# Antibody variants against an ABM domain-containing protein

The target is an ABM domain-containing protein: MVVLQIEHKVQNFDSWKKAFENDPIDRKKSGVRSYRIYRPGDDPNYVIIDLEFENLETAQNALSALRNLWTKVEGTVMFNPQIRILDLVETKVY

The starting antibody Fv, numbered sequentially along each chain: VH: QVQLQESGPGLVKPSQTLSLTCSFSGFSVSTIGYRLGWIRQPSGKGLEWLAHISSYDTKKYNPSLKSRLTISKDTSKNQVSLKITSVTAADTAVYFCAREDSFQPGFDSWGQGTLVTVSS VL: DIQMTQSTSSLSASVGDRVTITCRASQSIDYFLNWYQQKPGKAVKLLIYWTKKLESGVPSRFSGSGSGTDYTLTISSLQQEDFATYFCQQTYDYPYTFGQGTKLEIK

The predicted pose of the binder on its target:
């Protein structure tokens, strides 16, 4: 289980959310099993997105597609995306 | 350099199926993050978006033509196709294929268009 | 469907003029507005996306602005090659829709 974590500043959250909902990478078909979108409580024009994948290869393929797409969106809906690929070590529900 | 070329029948009789093909060079129809679409323009009129298809075959259609349209992609031939069933004179138009950036939607490359006339 | 209206169907101007073309959406489209140029016998050309971003290779005399329902394309000093038909398009919601076009003609 691998998580691709993306974070960046947005110019306007509603515009960014609409662009995200357009699903530019076909998230389900690209291997995204689930996602979460966070907004820091102290920074409403910043987003953190977790995309969950089955394995590292599918996460890396999706990241390549995203990096190619981001070259056109810099300065529109989003700015300077930062990326991490995370191994999911543990999930606990109480 | 991305180039798109439409190919169509020129003339189609009413009630028949119109088939169009778009051939790409300098771009793979499998490229993630782009959609490939069809737009038409009747003579002296505006542009009408018809459909698009993603690299993963996710499809959207203009609901005004919904059940009459089928879009498909052939990765081995690097082509995208559109079928329109049960054509009438209202389907007479120049048909364009175009490449759409999926993140900031905009048709950044277009073919020159192919005229299709529906006449008996 | 979101209707896009270009209230001016034809506009006459001279080389060197400043030209403004307007486009109105039937509801707010939140900056999801593109401008295209069409010339007879040539492929349609994307000029501006996301209201104000110039597509690569488009001359800086072209600019876009607007918000909500009202959007404009401006050509700051008209050149001979700019005589064409200009279309706006919204990509906020399906189906994508275009304005009827504004034909820019030599005065």
């Amino acid at each position: 289980m691998v998580v691709l974590q993306i974070e960046h500043k947005v110019q306007n959250f509603d515009s960014w959310k609409k662009a995200f909902e357009n699903d530019p990478i076909d998230r389900k078909k690209s291997g995204v099993r689930s996602y979460r979108i966070y907004r820091p409580g102290d920074d409403p024009n910043y987003v953190i997105i977790d995309l969950e994948f089955e394995n590292l290869e599918t996460a890396q393929n999706a990241l390549s597609a995203l990096r190619n797409l981001w070259t056109k969106v810099e300065g529109t809906v989003m700015f300077n995306p930062q990326i991490r690929i995370l191994d999911l070590v543990e999930t606990k529900v109480y | 350099q991305v180039q798109l070329q439409e190919s169509g029948p020129g003339l189609v009789k009413p009630s028949q199926t119109l088939s169009l093909t778009c051939s790409f060079s300098g771009f793979s129809v499998s490229t993630i993050g782009y959609r490939l679409g069809w737009i038409r323009q009747p003579s002296g009129k505006g542009l009408e978006w018809l459909a698009h298809i993603s690299s993963y075959d996710t499809k959207k259609y203009n609901p005004s033509l919904k059940s009459r349209l089928t879009i498909s992609k052939d990765t081995s031939k690097n082509q995208v196709s559109l079928k329109i069933t049960s054509v009438t004179a209202a389907d007479t138009a120049v048909y364009f294929c175009a490449r759409e950036d999926s993140f900031q939607p905009g048709f950044d490359s277009w073919g020159q268009g192919t005229l299709v006339t529906v006449s008996s | 469907d979101i209707q896009m209206t270009q209230s001016t169907s034809s506009l006459s101007a001279s080389v060197g003029d400043r030209v403004t073309i307007t486009c109105r959406a039937s509801q707010s489209i939140d900056y999801f507005l593109n401008w295209y140029q069409q010339k007879p016998g040539k492929a349609v050309k994307l000029l501006i996306y996301w209201t104000k971003k110039l597509e690569s290779g488009v001359p800086s005399r072209f600019s876009g602005s607007g918000s909500g329902t009202d959007y404009t394309l401006t050509i700051s000093s008209l050149q001979q090659e700019d005589f064409a038909t200009y279309f706006c398009q919204q990509t906020y919601d399906y189906p994508y829709t275009f304005g009827q076009g504004t034909k820019l003609e030599i005065k």

All structures and outcomes here are computed predictions, and none has been confirmed by experiment.

## 1. Heavy-chain Phe103Lys

Consider heavy-chain Phe103Lys, which replaces a CDR-H3 ring lying against target Ala19, Pro24, Leu69, Trp70, Val73, Val77 and Met78. Relative to the starting design, predicted affinity is sharply lowered. The mutant cannot be placed reliably on the target, perhaps because a charge is costly to bury among nonpolar side chains.

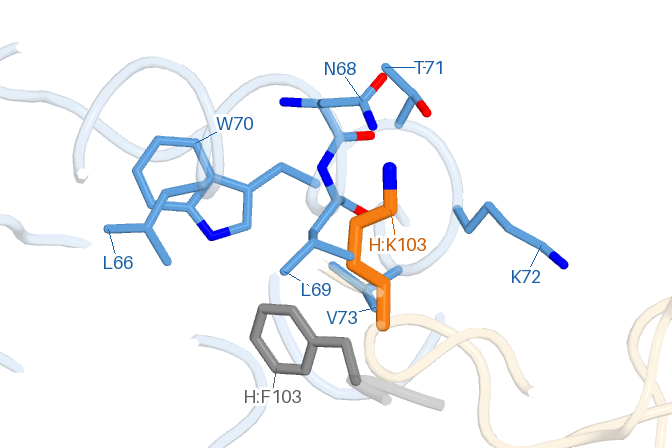
Heavy-chain Phe103Lys on the earlier pose, with the old side chain gray, the new one orange and target residues, including Leu69, Trp70 and Val73, blue. Throughout, dashed lines are the polar contacts of just the one model drawn; some don't hold up in repeat predictions, and the text doesn't count them.

## 2. Heavy-chain Phe103Arg/light-chain Phe32Lys

Arginine replaces the same ring, and lysine replaces light-chain Phe32, which in CDR-L1 covers target Ser15, Lys18 and Ala19. Carrying both changes, the antibody is predicted to bind far more weakly than the starting design. No dependable pose emerges. Both changes put charge where a ring was packed, and either could be responsible.

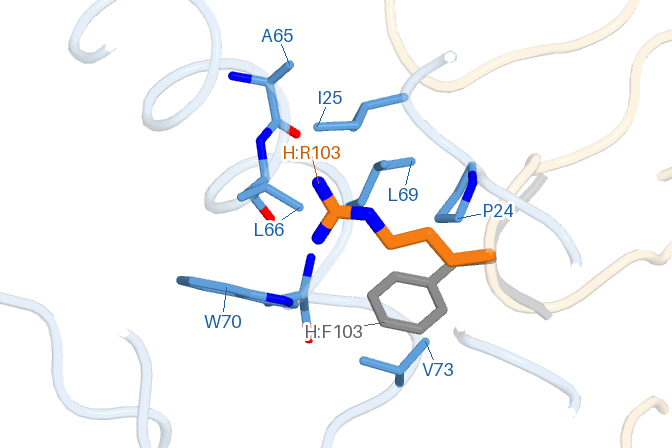
Heavy-chain Phe103Arg on the earlier pose, near target Pro24, Leu69 and Trp70.

## 3. Heavy-chain Pro105Met

Heavy-chain Pro105, in CDR-H3, only grazes target Asn22. Judged against the starting design, Pro105Met confers greatly improved predicted binding and is carried forward.

Methionine lies against target Asn22, and the pose shifts. Heavy-chain Ser102 gains a hydrogen bond to the backbone of target Pro24, and heavy-chain Phe103 reaches target Ile25 and Asn68, while heavy-chain Ile32 leaves target Ile25 and Ala65. The longer side chain may fill a gap, or removing proline may let the loop settle differently.

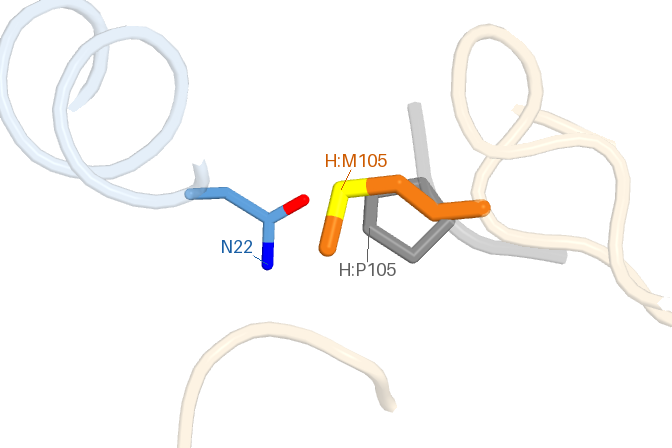
Heavy-chain Pro105Met beside target Asn22.

## 4. Light-chain Phe32Asp

Light-chain Phe32 now touches target Ser15, Lys18, Ala19 and Val77. Versus the best design so far, the Phe32Asp mutant is predicted to be much the weaker binder. Its pose is uncertain. Although aspartate could pair with target Lys18, this patch appears to prefer a broad nonpolar face.

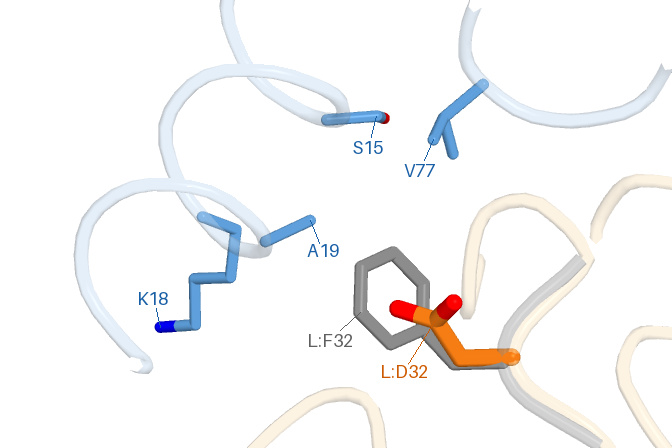
Light-chain Phe32Asp on the earlier pose, with target Ser15, Lys18, Ala19 and Val77.

## 5. Heavy-chain Gln104Phe

Consider heavy-chain Gln104Phe, at a CDR-H3 position that just brushes target Lys72. Relative to the best design so far, modelled affinity is greatly lowered. The ring meets target Val73 and Thr76, but the antibody shifts, breaking hydrogen bonds from heavy-chain Arg35 and Ser102 to target Asn22 and Pro24. Accommodating the ring seems to cost more than its packing returns.

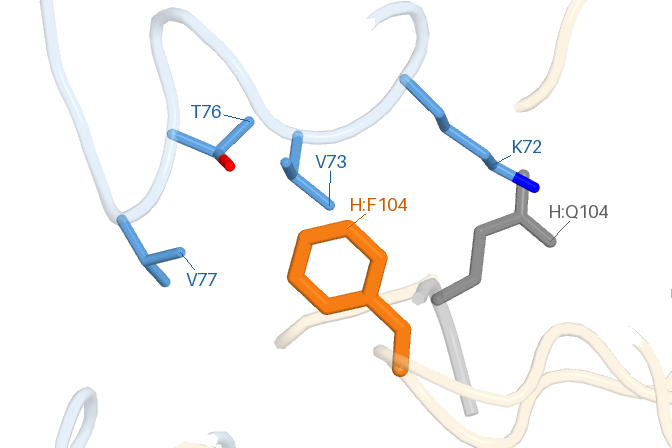
Heavy-chain Gln104Phe near target Lys72, Val73 and Thr76, with the old binder laid onto the new pose.

## 6. Heavy-chain Ser54Thr/light-chain Asp30Thr

Heavy-chain Ser54 (CDR-H2) scarcely reaches target Asp26, while light-chain Asp30 (CDR-L1) rests on and hydrogen-bonds to target Ser15. With threonine at both positions, the antibody is expected to bind far more weakly than the best design so far. Heavy-chain Thr54 bonds to target Asp26, and light-chain Thr30 holds target Ser15 only through its own backbone. Losing the aspartate's contacts may matter, but neither change is tested alone.

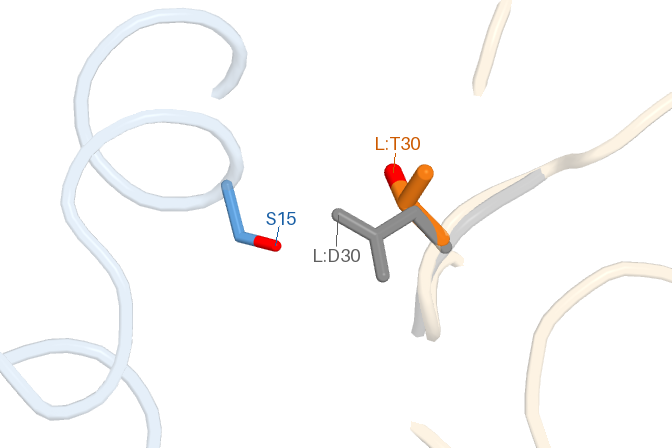
Light-chain Asp30Thr beside target Ser15, with the old binder laid onto the new pose.

## 7. Heavy-chain Phe103Leu

Heavy-chain Phe103 now sits among target Pro24, Ile25, Asn68, Leu69 and Lys72. Judged against the best design so far, Phe103Leu greatly diminishes predicted binding. Leucine loses target Ile25 and Asn68, and light-chain Phe32 loses target Lys18. Nonpolar character alone seems insufficient, and the branched shape may fit poorly.

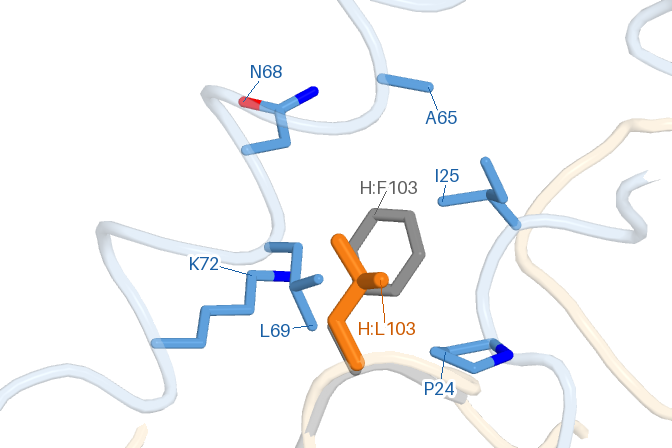
Heavy-chain Phe103Leu among target Pro24, Ile25, Asn68, Leu69 and Lys72.

## 8. Light-chain Tyr49Trp

Light-chain Tyr49, a framework residue, leans on target Lys72. Versus the best design so far, the Tyr49Trp mutant is the weaker predicted binder. Tryptophan also reaches target Val73 and Thr76, which lose their respective contacts with light-chain Trp50 and Tyr31. The larger ring may crowd its neighbors.

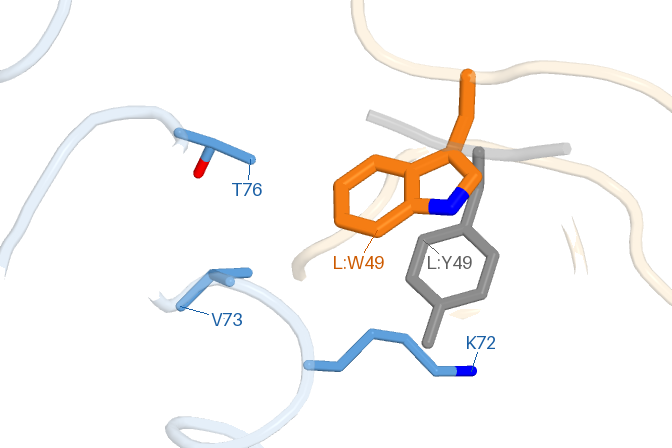
Light-chain Tyr49Trp with target Lys72, Val73 and Thr76.

## 9. Light-chain Tyr92Asp

Consider light-chain Tyr92Asp, which removes a CDR-L3 ring lying along target Lys18. Relative to the best design so far, computed affinity falls steeply. No trustworthy pose results. Packing against the lysine's hydrocarbon stem is plausibly worth more here than offering it an opposite charge.

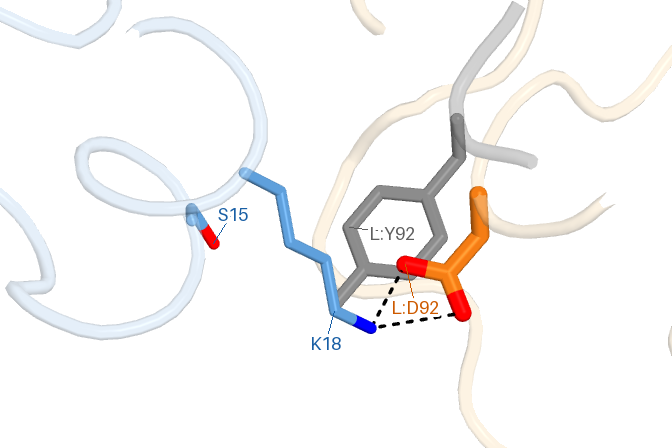
Light-chain Tyr92Asp near target Ser15 and Lys18.

## 10. Heavy-chain Tyr56Arg/light-chain Trp50Tyr

Heavy-chain Tyr56 (CDR-H2) contacts target Asp26 and Lys29, and light-chain Trp50 (CDR-L2) covers target Val73, Thr76 and Val77. Carrying Tyr56Arg/Trp50Tyr, the antibody is predicted to bind much more weakly than the best design so far. Arginine adds hydrogen bonds to target Lys29 and Ser30, while the new tyrosine misses target Val73. Reduced nonpolar cover or repulsion from target Lys29 could be to blame.

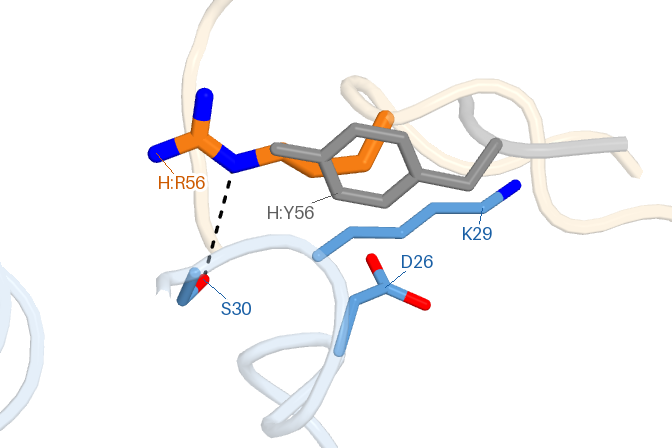
Heavy-chain Tyr56Arg with target Asp26, Lys29 and Ser30.

## 11. Heavy-chain Phe103Ala

Heavy-chain Phe103 still touches target Pro24, Ile25, Asn68, Leu69 and Lys72. Judged against the best design so far, Phe103Ala confers improved predicted binding and is kept.

Alanine retains only target Leu69 and Lys72, and heavy-chain Ser102 trades its hydrogen bond to target Pro24 for one to target Asn22. These contacts do not readily explain why alanine helps where leucine hurts. Possibly a methyl group tucks in without the strain that a branched side chain imposes.

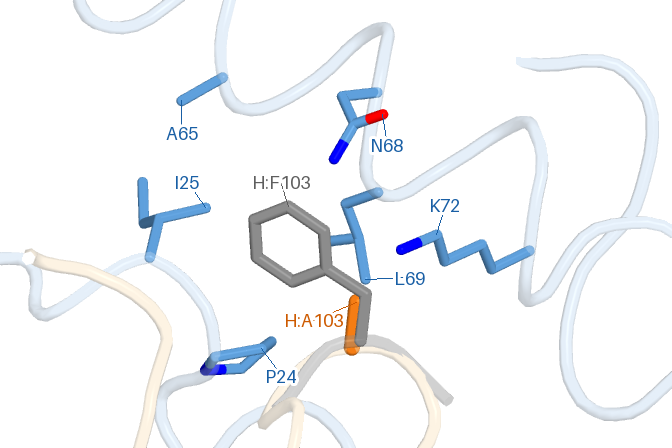
Heavy-chain Phe103Ala among target Pro24, Ile25, Asn68, Leu69 and Lys72.

## 12. Light-chain Tyr31Phe

Light-chain Tyr31, in CDR-L1, touches target Gln11 and Thr76. Versus the best design so far, the Tyr31Phe mutant is predicted to bind about equally well, and tyrosine stays. Phenylalanine keeps both contacts, suggesting that the hydroxyl adds little in this design.

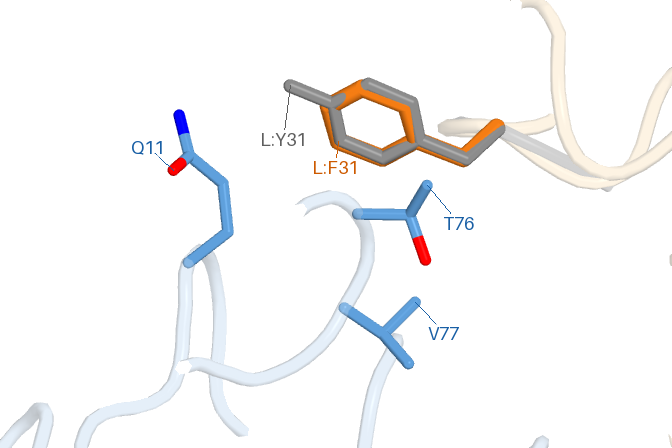
Light-chain Tyr31Phe with target Gln11, Thr76 and Val77.

## 13. Heavy-chain Asp101Leu/light-chain Tyr31Phe

Consider light-chain Tyr31Phe again, now with heavy-chain Asp101Leu, which removes a CDR-H3 salt bridge to target Lys72. Relative to the best design so far, predicted affinity is lowered. Leucine still touches the lysine, but the pose shifts and heavy-chain Met105 leaves target Asn22. Since Tyr31Phe alone is about neutral, the lost charge pair is the likelier cause.

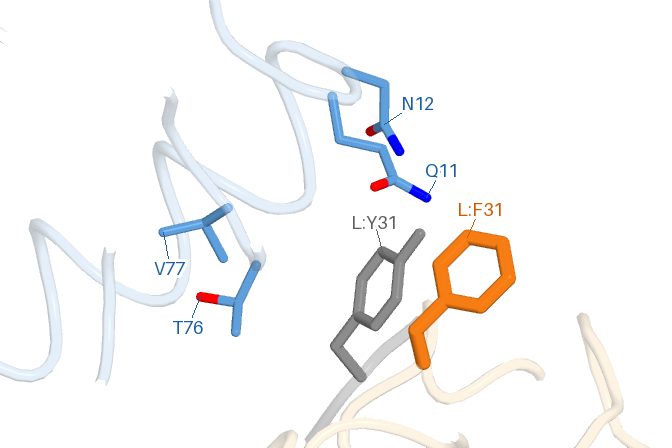
Light-chain Tyr31Phe with target Gln11, Asn12, Thr76 and Val77.

## 14. Heavy-chain Ser102Tyr/light-chain Lys52Leu

Heavy-chain Ser102 touches target Pro24 and bonds through its backbone to target Asn22. Light-chain Lys52 (CDR-L2) hydrogen-bonds to the backbone of target Gly75. Carrying Ser102Tyr/Lys52Leu, the antibody is expected to bind more weakly than the best design so far. Tyrosine keeps target Pro24 and leucine meets target Thr76, but both hydrogen bonds vanish, as does one from heavy-chain Arg35 to target Asn22. These polar losses may explain the decline, with either change contributing.

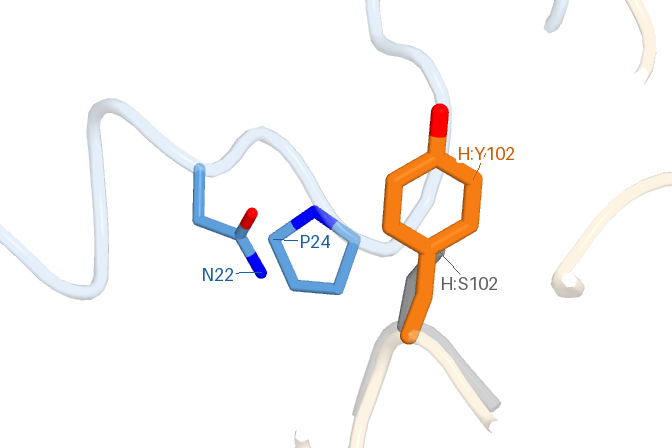
Heavy-chain Ser102Tyr beside target Asn22 and Pro24.

## 15. Heavy-chain Gln104Glu

Heavy-chain Gln104 now rests against target Lys72. Judged against the best design so far, Gln104Glu confers greatly diminished predicted binding. Glutamate hydrogen-bonds to target Asn22 instead of pairing with the lysine, and heavy-chain Ala103 also loses that lysine. As size hardly changes, the cost may lie in partly burying a charge.

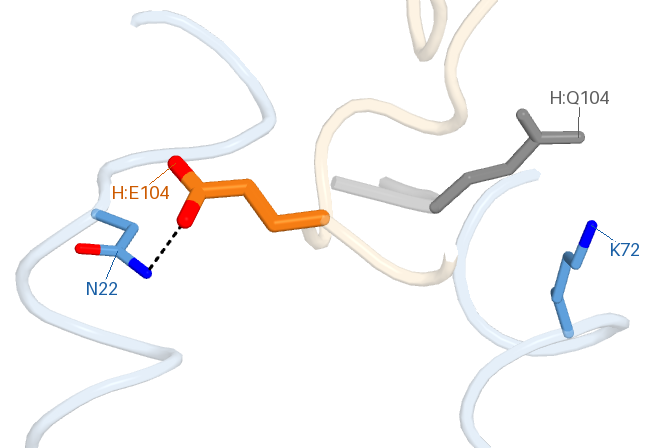
Heavy-chain Gln104Glu with target Asn22 and Lys72.

## 16. Heavy-chain Ser102Lys/light-chain Thr51Leu

Heavy-chain Ser102 contacts target Asn22 and Pro24, whereas light-chain Thr51 (CDR-L2) has no consistent target partner. Versus the best design so far, the Ser102Lys/Thr51Leu mutant is predicted to be much the stronger binder, and both changes are kept.

Lysine preserves serine's contacts, hydrogen-bonds to the backbones of target Asn22 and Asp23, and forms a salt bridge with target Asp26. Heavy-chain Gly33 and Tyr56 also gain hydrogen bonds to target Asp26. The leucine makes no lasting target contact, so the visible gains surround the lysine, but no mutant separates the two changes.

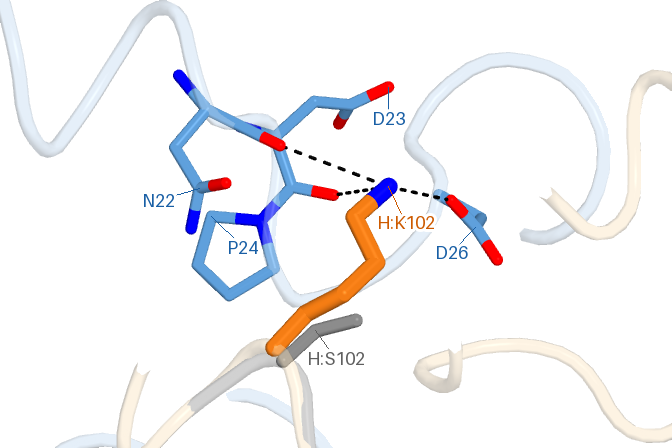
Heavy-chain Ser102Lys with target Asn22, Asp23, Pro24 and Asp26.

## What this target wants from a binder

The best design overall carries heavy-chain Ser102Lys/Phe103Ala/Pro105Met and light-chain Thr51Leu, and is predicted to bind far better than the start.

Its sequence: VH: QVQLQESGPGLVKPSQTLSLTCSFSGFSVSTIGYRLGWIRQPSGKGLEWLAHISSYDTKKYNPSLKSRLTISKDTSKNQVSLKITSVTAADTAVYFCAREDKAQMGFDSWGQGTLVTVSS VL: DIQMTQSTSSLSASVGDRVTITCRASQSIDYFLNWYQQKPGKAVKLLIYWLKKLESGVPSRFSGSGSGTDYTLTISSLQQEDFATYFCQQTYDYPYTFGQGTKLEIK

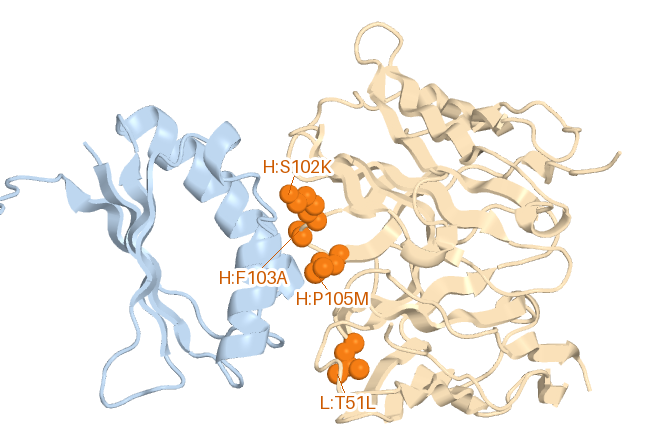
The final complex, with the target pale blue, the binder pale orange and side chains that differ from the start as orange spheres.

In the heavy chain, the predictions favor a CDR-H3 with two matched charges: Asp101 facing target Lys72, and Lys102 (tested only alongside light-chain Leu51) facing target Asp26. The loop then does best with a small alanine at 103, a neutral glutamine at 104 and a flexible methionine at 105 against target Asn22.

In the light chain, they favor aromatic packing: Phe32 and Tyr92 around target Lys18, Tyr49 on target Lys72 and, less certainly, Trp50 over target Val73, Thr76 and Val77. Light-chain position 31 accepts tyrosine or phenylalanine.

They disfavor charge in place of the rings at light-chain 32 and 92, a larger ring at light-chain 49, lysine, arginine or leucine at heavy-chain 103, and phenylalanine or glutamate at heavy-chain 104. Extra contacts at one position are a poor guide unless weighed against what its neighbors lose.